# Designing a minibinder for an orotidine 5'-phosphate decarboxylase domain

The target is an orotidine 5'-phosphate decarboxylase domain-containing protein from Micrococcales.

Target sequence: MSTPLVQIAIDVTSVGAARPLIHSARAAGADWIELGKPLIEFEGLNGVRQLMPELVGTYVLLDVMIVAAPEKYIRAAKDMGASNITVTALAPEETVAEAIAAGKRFGIDVTVDLFNTTDTLRKAQHFASLGADYLMVHFGVDQKRSQPQGSPIQLLSDVVGSVDVPVSYATYDIAESIAAVKAGARVIVQGEPLLSAPDTEAVLAEFISQTQSASKGA

Starting binder: MDLDDFFARDEGLRRLFERFLSIQGEAFRREFGGRKPTAEELLAFLDAQDNPSFHRLRRRLREALAAA

Modelled complex:
């Protein structure tokens, strides 16, 4: 079993608050740095571009959650030097397809985020077949209500078993991260609770170490 | 096979490789000692890492080698 990557989501709301957290996450050994959805919403893509000098040599994901007109966002990701951008599977399927195609044209990886979807397995298979570079699984509150017998880890396992692309999984605790790794997630996403810790670098480093050690179980 | 030949035919592959170097340049230089690897050597390195960040480069390079 290959060692999973850890993506640290920088979900604060200002560039000023983000800078020290980016340094802590990089020092802790994060594989990917996510410029989080609230950060982008409060600062704009043009605002968060200010952080890119701090991210030279890092795989950067922009959690835009594209809903429409994907080319302009993917072009912006290329122009600022990002590596990956998210599109929501809640968007029309034609919009998701266009995001995937634009990602190929601009050399930007596209993650299709399956958050809050219904018919999730079919959508995962469909978007993987269209060439999505990653799929992201996490179970929203509304999704749990509509699928009361559903398990986030079981959904993750089903998606992993049905597609050939790497699957990422968002988690809030270490036990869930370990379960997700064992279920075949290749990227584990964590952020906000750990980012508020007083010794942020050490807490992130411990999370990364424990998560990546889970792949060593035979 | 010579990586430059593949890059001349496939700008997308070249761009993926350049992004890989921008992130993994130190690991790449450590592995190959400053020399340019063959396409087969690069693919073997990427396969041994099994790093999802570069799965698209791995796939496209594998496809290019199979077609050669």
């Amino acid at each position: 079993m290959s060692t999973p990557l850890v993506q640290i989501a920088i979900d604060v709301t200002s560039v000023g608050a983000a800078r020290p957290l980016i340094h802590s996450a990089r020092a802790a050994g994060a594989d990917w740095i996510e410029l989080g959805k609230p950060l982008i919403e409060f600062e704009g893509l043009n605002g968060v571009r200010q952080l890119m000098p701090e991210l030279v040599g890092t795989y950067v994901l922009l959690d835009v959650m594209i809903v429409a007109a994907p080319e302009k966002y993917i072009r912006a990701a290329k122009d600022m030097g990002a590596s990956n951008i998210t599109v929501t599977a809640l968007a029309p399927e034609e919009t998701v397809a266009e995001a995937i195609a634009a990602g190929k044209r601009f050399g930007i990886d596209v993650t299709v985020d399956l958050f809050n979807t219904t018919d999730t397995l079919r959508k995962a298979q469909h978007f993987a077949s269209l060439g999505a570079d990653y799929l992201m699984v996490h179970f929203g509150v509304d999704q749990k209500r509509s699928q009361p017998q559903g398990s986030p880890i079981q959904l993750l396992s089903d998606v992993v078993g049905s597609v050939d692309v790497p699957v990422s999984y968002a988690t809030y605790d270490i036990a869930e991260s370990i379960a997700a790794v064992k279920a075949g997630a290749r990227v584990i996403v964590q952020g906000e609770p750990l980012l508020s810790a007083p010794d942020t670098e050490a807490v992130l480093a411990e999370f990364i170490s424990q998560t990546q050690s889970a792949s060593k179980g035979a | 096979m010579d990586l430059d030949d593949f890059f001349a035919r496939d700008e997308g592959l070249r761009r993926l490789f350049e992004r890989f170097l921008s992130i993994q340049g130190e690991a790449f230089r450590r592995e190959f000692g400053g020399r340019k690897p063959t396409a087969e050597e690069l693919l073997a390195f990427l396969d041994a890492q099994d790093n999802p960040s570069f799965h698209r480069l791995r796939r496209r390079l594998r496809e290019a080698l199979a077609a050669a």

All structures here are computed models, and the binding effects are predicted from them rather than measured.

## Ile23→Val and Ser53→Asp

How do Ile23→Val and Ser53→Asp affect the starting binder?

Prediction: The variant ranks far worse, so the start remains the baseline. In that baseline, both residues rest against target Tyr59, and binder Ser53 hydrogen-bonds to target Trp32. The variant cannot be placed reliably. A charge may be poorly tolerated beside these aromatic rings, though neither mutation is tested alone.

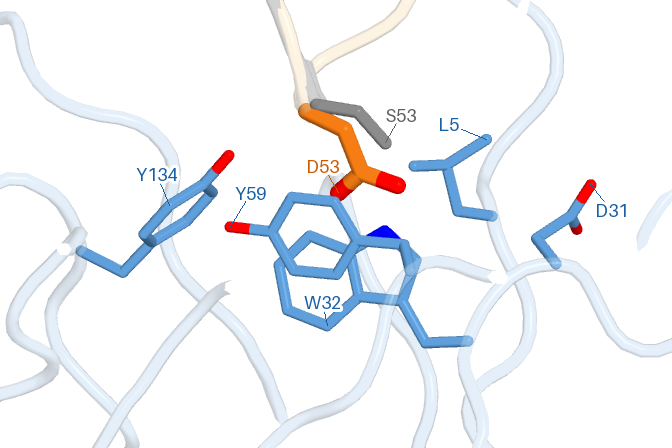
Ser53→Asp overlaid on the earlier pose, with the old side chain gray, the new one orange, and target residues including Trp32 and Tyr59 blue. Each close-up shows one of several predicted models, with close polar atoms joined by dashes; the description keeps to bonds found in a majority of the models.

## His55→Phe

What does His55→Phe do in binder helix 4?

Prediction: It ranks better and becomes the baseline. Histidine hydrogen-bonds to the backbone of target Asp133. Phenylalanine gives up that bond and lies against the target's nonpolar Val165 and Pro166, while binder Arg56 gains hydrogen bonds to the backbone of target Gly103 and Ile108. Together these may outweigh the lost contacts.

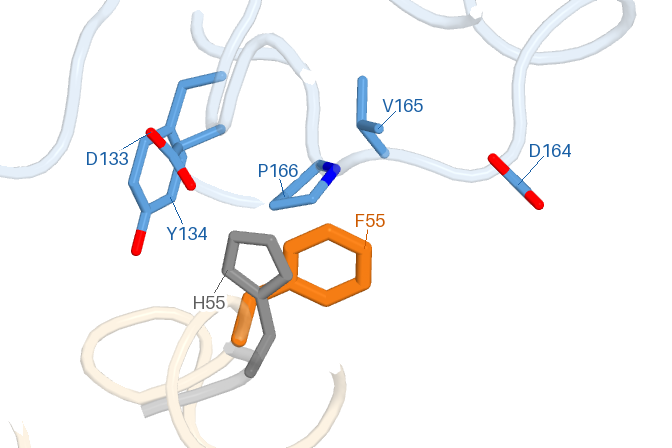
His55→Phe with target Asp133, Val165 and Pro166.

## Met1→His, Pro52→Ile and Arg56→Lys

How does combining Met1→His, Pro52→Ile and Arg56→Lys fare?

Prediction: It ranks worse and is dropped. Lysine keeps arginine's salt bridges to target Asp109 and Asp133 but lacks its hydrogen bonds to the target backbone. Isoleucine adds contact with target Pro166, and position 1 makes no lasting contact. The binder also shifts, and its Asp50 loses a salt bridge to target Arg186, which may contribute.

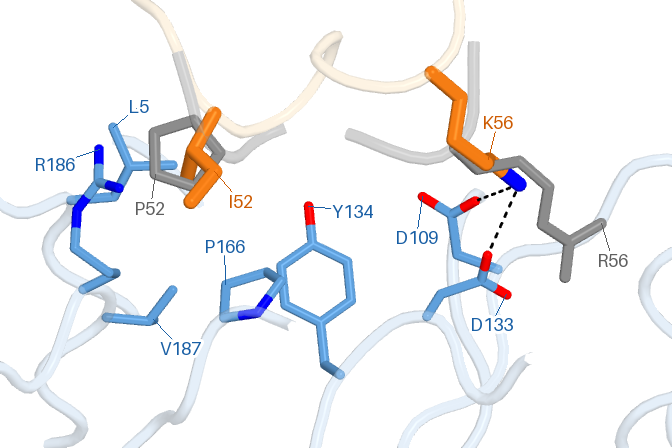
Arg56→Lys and Pro52→Ile with target Asp109, Asp133, Pro166 and Arg186.

## Pro52→Ile

What happens with Pro52→Ile alone?

Prediction: A large loss is predicted, and the baseline stands. The loop proline nestles against target Leu5 and Arg186, its backbone hydrogen-bonded to target Tyr134. With isoleucine, no dependable binding arrangement emerges. Proline's rigidity may help the loop in this particular sequence.

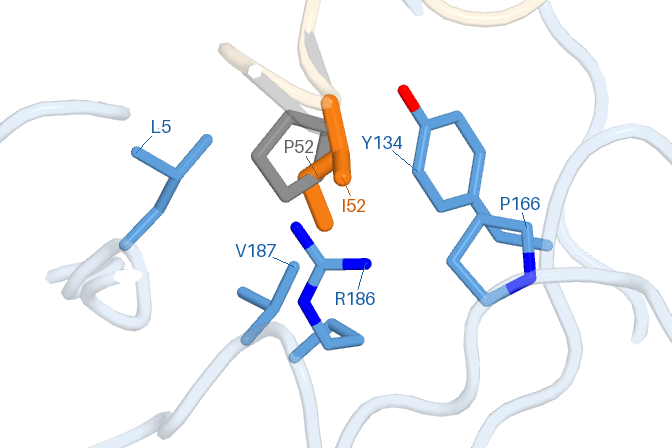
Pro52→Ile with target Leu5, Tyr134 and Arg186.

## Phe7→Leu, Arg15→Tyr and Pro52→Ile

What if Phe7→Leu and Arg15→Tyr accompany Pro52→Ile?

Prediction: This is a predicted gain, and all three enter the baseline. In binder helix 2, Arg15 contacts only target Lys78, whereas tyrosine also covers target Gly107 and Ile108 and hydrogen-bonds to the backbone of target Ala82. Binder Glu11 gains a salt bridge to target Lys78, and binder Gly12 a backbone hydrogen bond with target Arg105.

Binder Ile52 reproduces proline's contacts, and position 7 has no steady partner. Better seating of helix 2 may explain why isoleucine is now tolerated, but no single mutation can be credited.

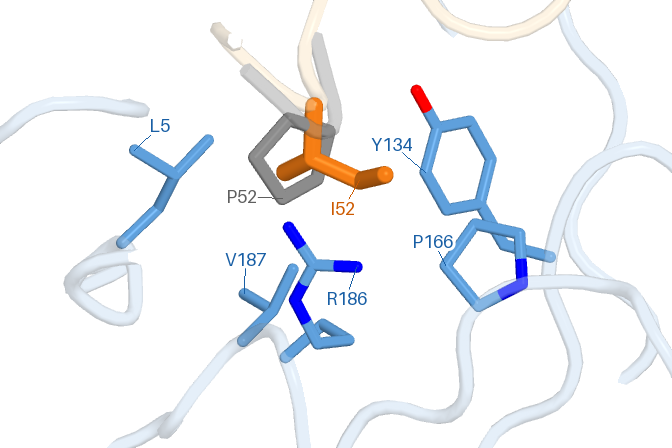
Pro52→Ile beside target Leu5, Pro166 and Arg186.

## Glu11→Gln, Ser53→Asp and Phe54→Met

Where does a variant with Glu11→Gln, Ser53→Asp and Phe54→Met rank?

Prediction: It ranks far worse and is discarded. Glutamine removes the charge that pairs with target Lys78, and aspartate replaces the serine bonded to target Trp32. Binder Phe54 only grazes target Tyr134 in the baseline. As with the earlier Ser53→Asp variant, placement is unreliable, which casts suspicion on that mutation.

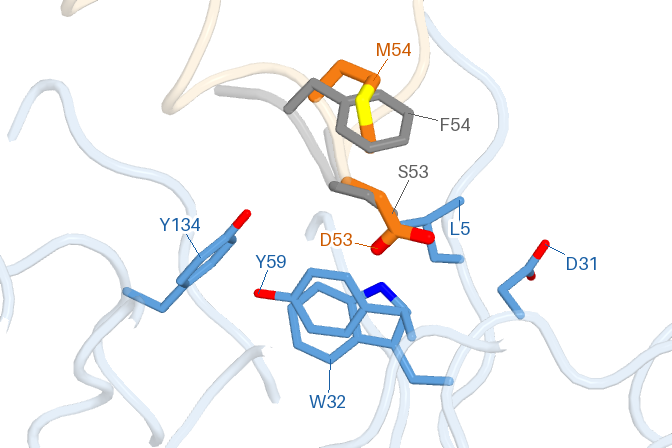
Ser53→Asp and Phe54→Met overlaid on the earlier pose, with target Trp32, Tyr59 and Tyr134.

## Tyr15→Asp and Ser53→Ala

What follows from Tyr15→Asp with Ser53→Ala?

Prediction: The predicted loss is large, and neither is kept. The model finds no convincing fit. Aspartate lacks the ring that covers target Lys78, Gly107 and Ile108, and alanine lacks a hydroxyl for target Trp32. Either could be responsible.

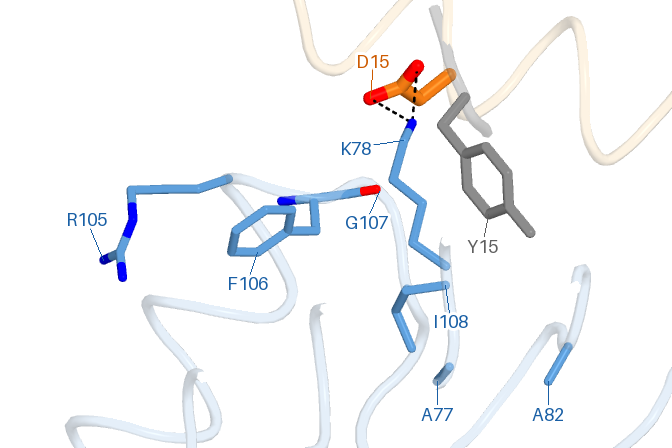
Tyr15→Asp with target Lys78, Ala82, Gly107 and Ile108.

## Glu11→Gln, Tyr15→Glu and Arg19→Asn

How does the binder respond to Glu11→Gln, Tyr15→Glu and Arg19→Asn?

Prediction: It ranks far worse, leaving the baseline in place. These helix 2 mutations replace the partners of target Lys78, Ala82 and Gly81, and the new contacts are too uncertain to describe. An acid at position 15 may sit poorly near the target's backbone carbonyls.

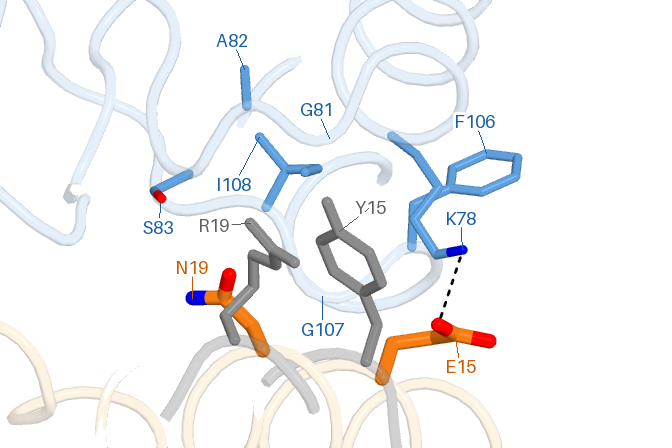
Tyr15→Glu and Arg19→Asn with target Lys78, Gly81 and Ala82.

## Asp10→Phe

What is the effect of Asp10→Phe, in the loop before helix 2?

Prediction: It brings a large predicted loss, so aspartate stays. Aspartate merely brushes target Lys104, and phenylalanine finds no stable partner. However, binder Glu11 and Gly12 lose their bonds to target Lys78 and Arg105. Aspartate often caps the start of a helix, so it may position these neighbors.

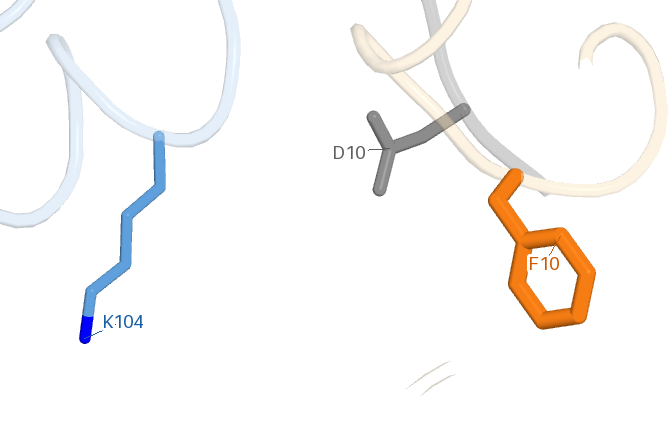
Asp10→Phe with target Lys104.

## Phe55→Arg and Arg56→Lys

How does Phe55→Arg with Arg56→Lys compare with the baseline?

Prediction: The pair ranks better and is carried forward. Binder Arg55 gives up phenylalanine's contact with target Val165, stays against target Pro166 and hydrogen-bonds to the backbone of target Asp133. Binder Lys56 loses the salt bridge to target Asp109 but keeps the bonds to target Gly103, Ile108 and Asp133.

Binder Arg60 also gains a hydrogen bond to the backbone of target Lys104. Extra positive charge near target Asp133 may help, though the mutations are not separated.

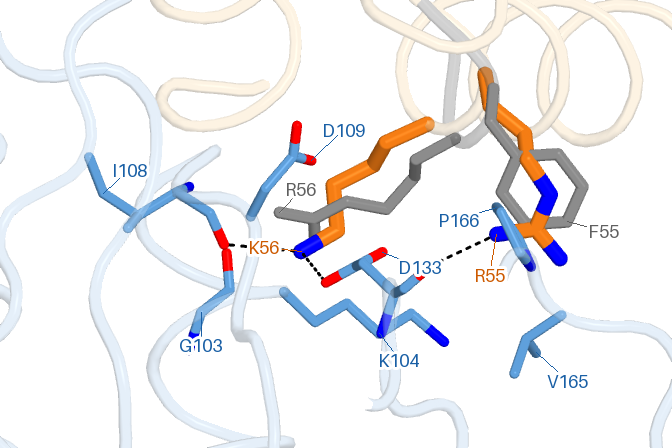
Phe55→Arg and Arg56→Lys with target Gly103, Ile108, Asp133 and Pro166.

## Ile23→Leu and Arg55→Lys

What comes of pairing Ile23→Leu with Arg55→Lys?

Prediction: The variant ranks far worse and is set aside. Local contacts do not explain this: leucine still meets target Thr58 and Tyr59, and lysine still bonds to the backbone of target Asp133. Farther away, binder Glu11 and Gly12 release target Lys78 and Arg105, a possible cause.

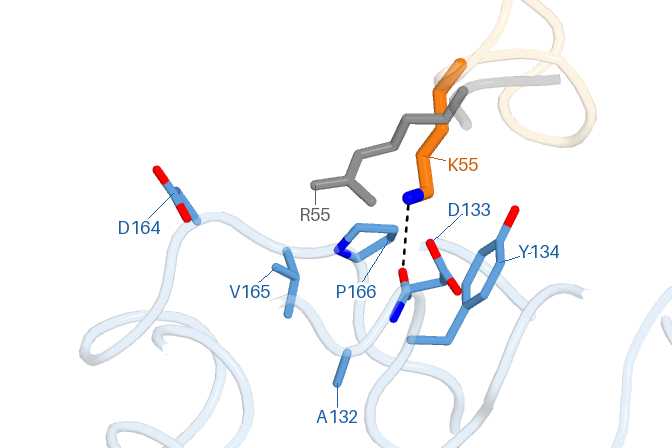
Arg55→Lys with target Asp133, Tyr134 and Pro166.

## Glu11→Leu and Arg55→Trp

How do Glu11→Leu and Arg55→Trp fare together?

Prediction: A large predicted loss leaves the baseline unchanged. Tryptophan preserves the hydrogen bond to target Asp133 and adds contact with target Tyr134. Leucine, however, cannot form glutamate's salt bridge to target Lys78. Binder Tyr15 also leaves that lysine, and binder Gly12 parts from target Arg105, suggesting that helix 2 loses its anchor.

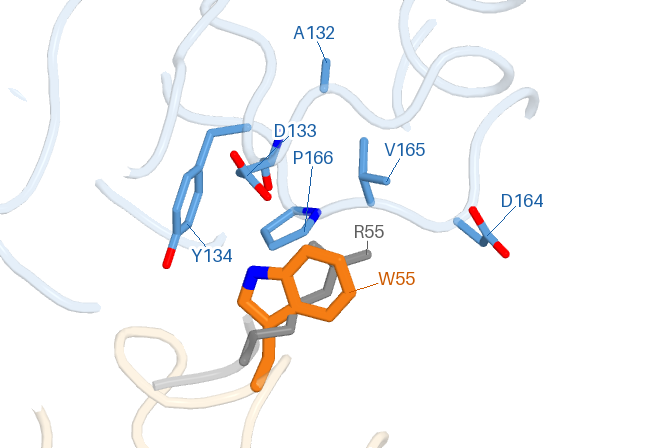
Arg55→Trp with target Asp133, Tyr134 and Pro166.

## Arg60→His

What does Arg60→His do to the ranking?

Prediction: It changes little, and arginine stays. Histidine leans against target Lys104 instead of hydrogen-bonding to its backbone, while binder Tyr15 and Arg19 trade some backbone partners for others. These exchanges may roughly cancel.

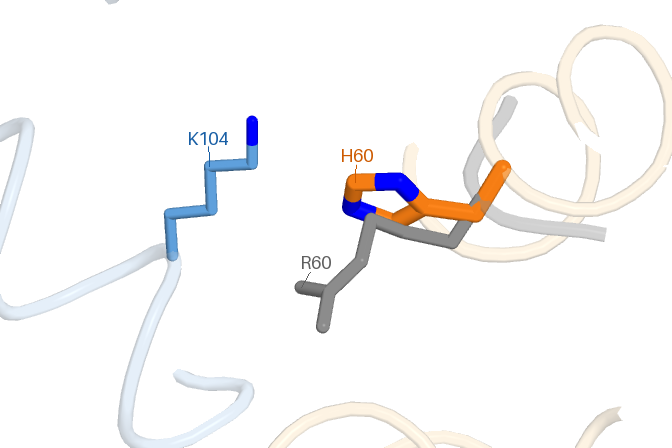
Arg60→His with target Lys104.

## Ser22→Gly and Asn51→Asp

What results from Ser22→Gly plus Asn51→Asp?

Prediction: The variant is about level with the baseline, which is retained. Before and after, position 22 only skims target Gly57, and position 51 target Leu5. Such marginal contacts probably contribute little.

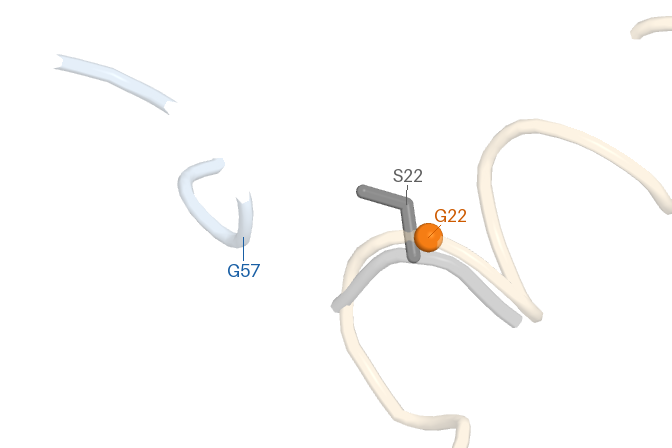
Ser22→Gly with target Gly57.

## Arg59→Thr

How does Arg59→Thr, in helix 4, compare?

Prediction: It ranks about the same and is not adopted. Arginine's salt bridge to target Asp133 disappears, and threonine makes no lasting contact. The bridge may be dispensable because binder Arg55 and Lys56 already engage that aspartate.

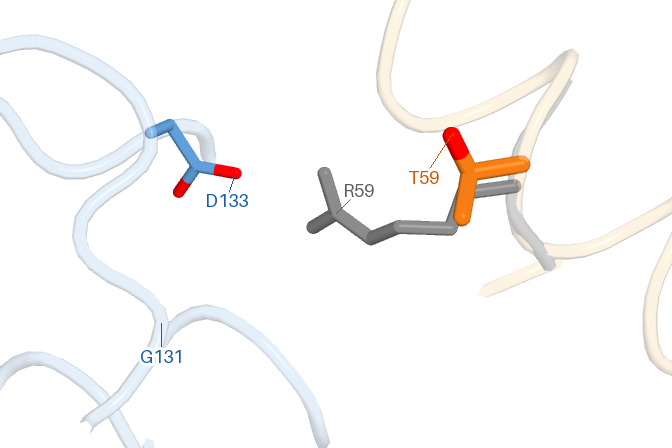
Arg59→Thr with target Gly131 and Asp133.

## Tyr15→Ala and Ile52→Leu

What happens with Tyr15→Ala and Ile52→Leu?

Prediction: There is no clear predicted gain or loss, so the baseline holds. Alanine loses tyrosine's hydrogen bonds and most of its packing. Leucine keeps isoleucine's contacts and also presses against target Tyr134, while binder Arg19 switches its backbone bonds from target Gly81 to target Ala82 and Gly107. These changes may compensate for the missing ring.

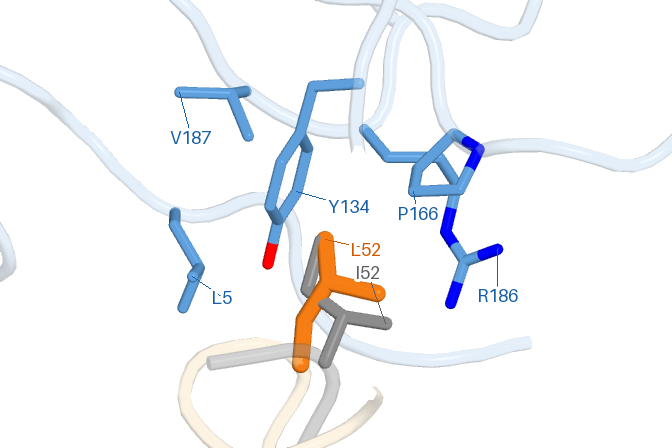
Ile52→Leu with target Leu5, Tyr134, Pro166 and Arg186.

## Glu11→Thr, Arg55→Met and Arg60→Gly

Where do Glu11→Thr, Arg55→Met and Arg60→Gly leave the binder?

Prediction: It ranks worse, and none is kept. Threonine loses the salt bridge to target Lys78, while methionine and glycine lose the hydrogen bonds to the backbone of target Asp133 and Lys104. Any of these missing polar links could contribute.

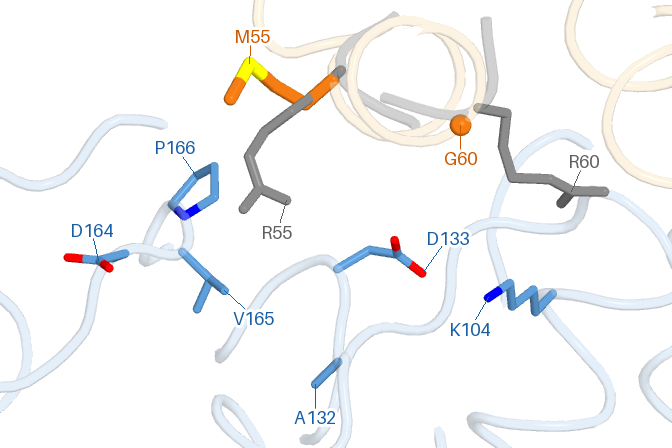
Arg55→Met and Arg60→Gly with target Lys104, Asp133 and Pro166.

## The final design

The best design carries Phe7→Leu, Arg15→Tyr, Pro52→Ile, His55→Arg (by way of phenylalanine) and Arg56→Lys. It ranks far better than the start, and its interface is predicted with confidence.

Final binder: MDLDDFLARDEGLRYLFERFLSIQGEAFRREFGGRKPTAEELLAFLDAQDNISFRKLRRRLREALAAA

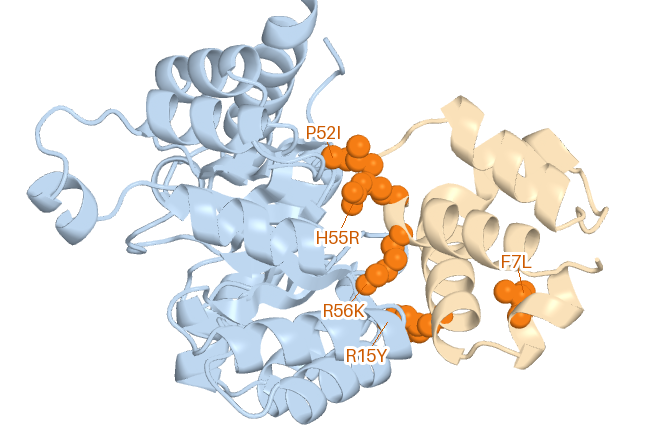
The final complex, with the target pale blue, the binder pale orange and side chains that differ from the start as orange spheres.

## What this target wants

In binder helix 2, the predictions favor Glu11 paired with target Lys78, and Gly12 bonded to the backbone of target Arg105, perhaps supported by binder Asp10. Once these links form, every variant that loses them ranks worse. Tyrosine suits position 15, although alanine is tolerated alongside binder Leu52. Binder Arg19 supplies hydrogen bonding to the target backbone, and binder Ile23 a nonpolar surface for target Tyr59.

In the loop, they favor a nonpolar residue at 52 against target Leu5 and Arg186, with the choice depending on the rest of the sequence, and a small hydroxyl at 53 for target Trp32. In helix 4, they favor binder Arg55 and Lys56 together around target Asp133. Positions 22, 51, 59 and 60 tolerate the replacements tried.

The predictions argue against phenylalanine at 10 and, on evidence from combined mutations only, against acids at 15 or 53 and uncharged residues at 11.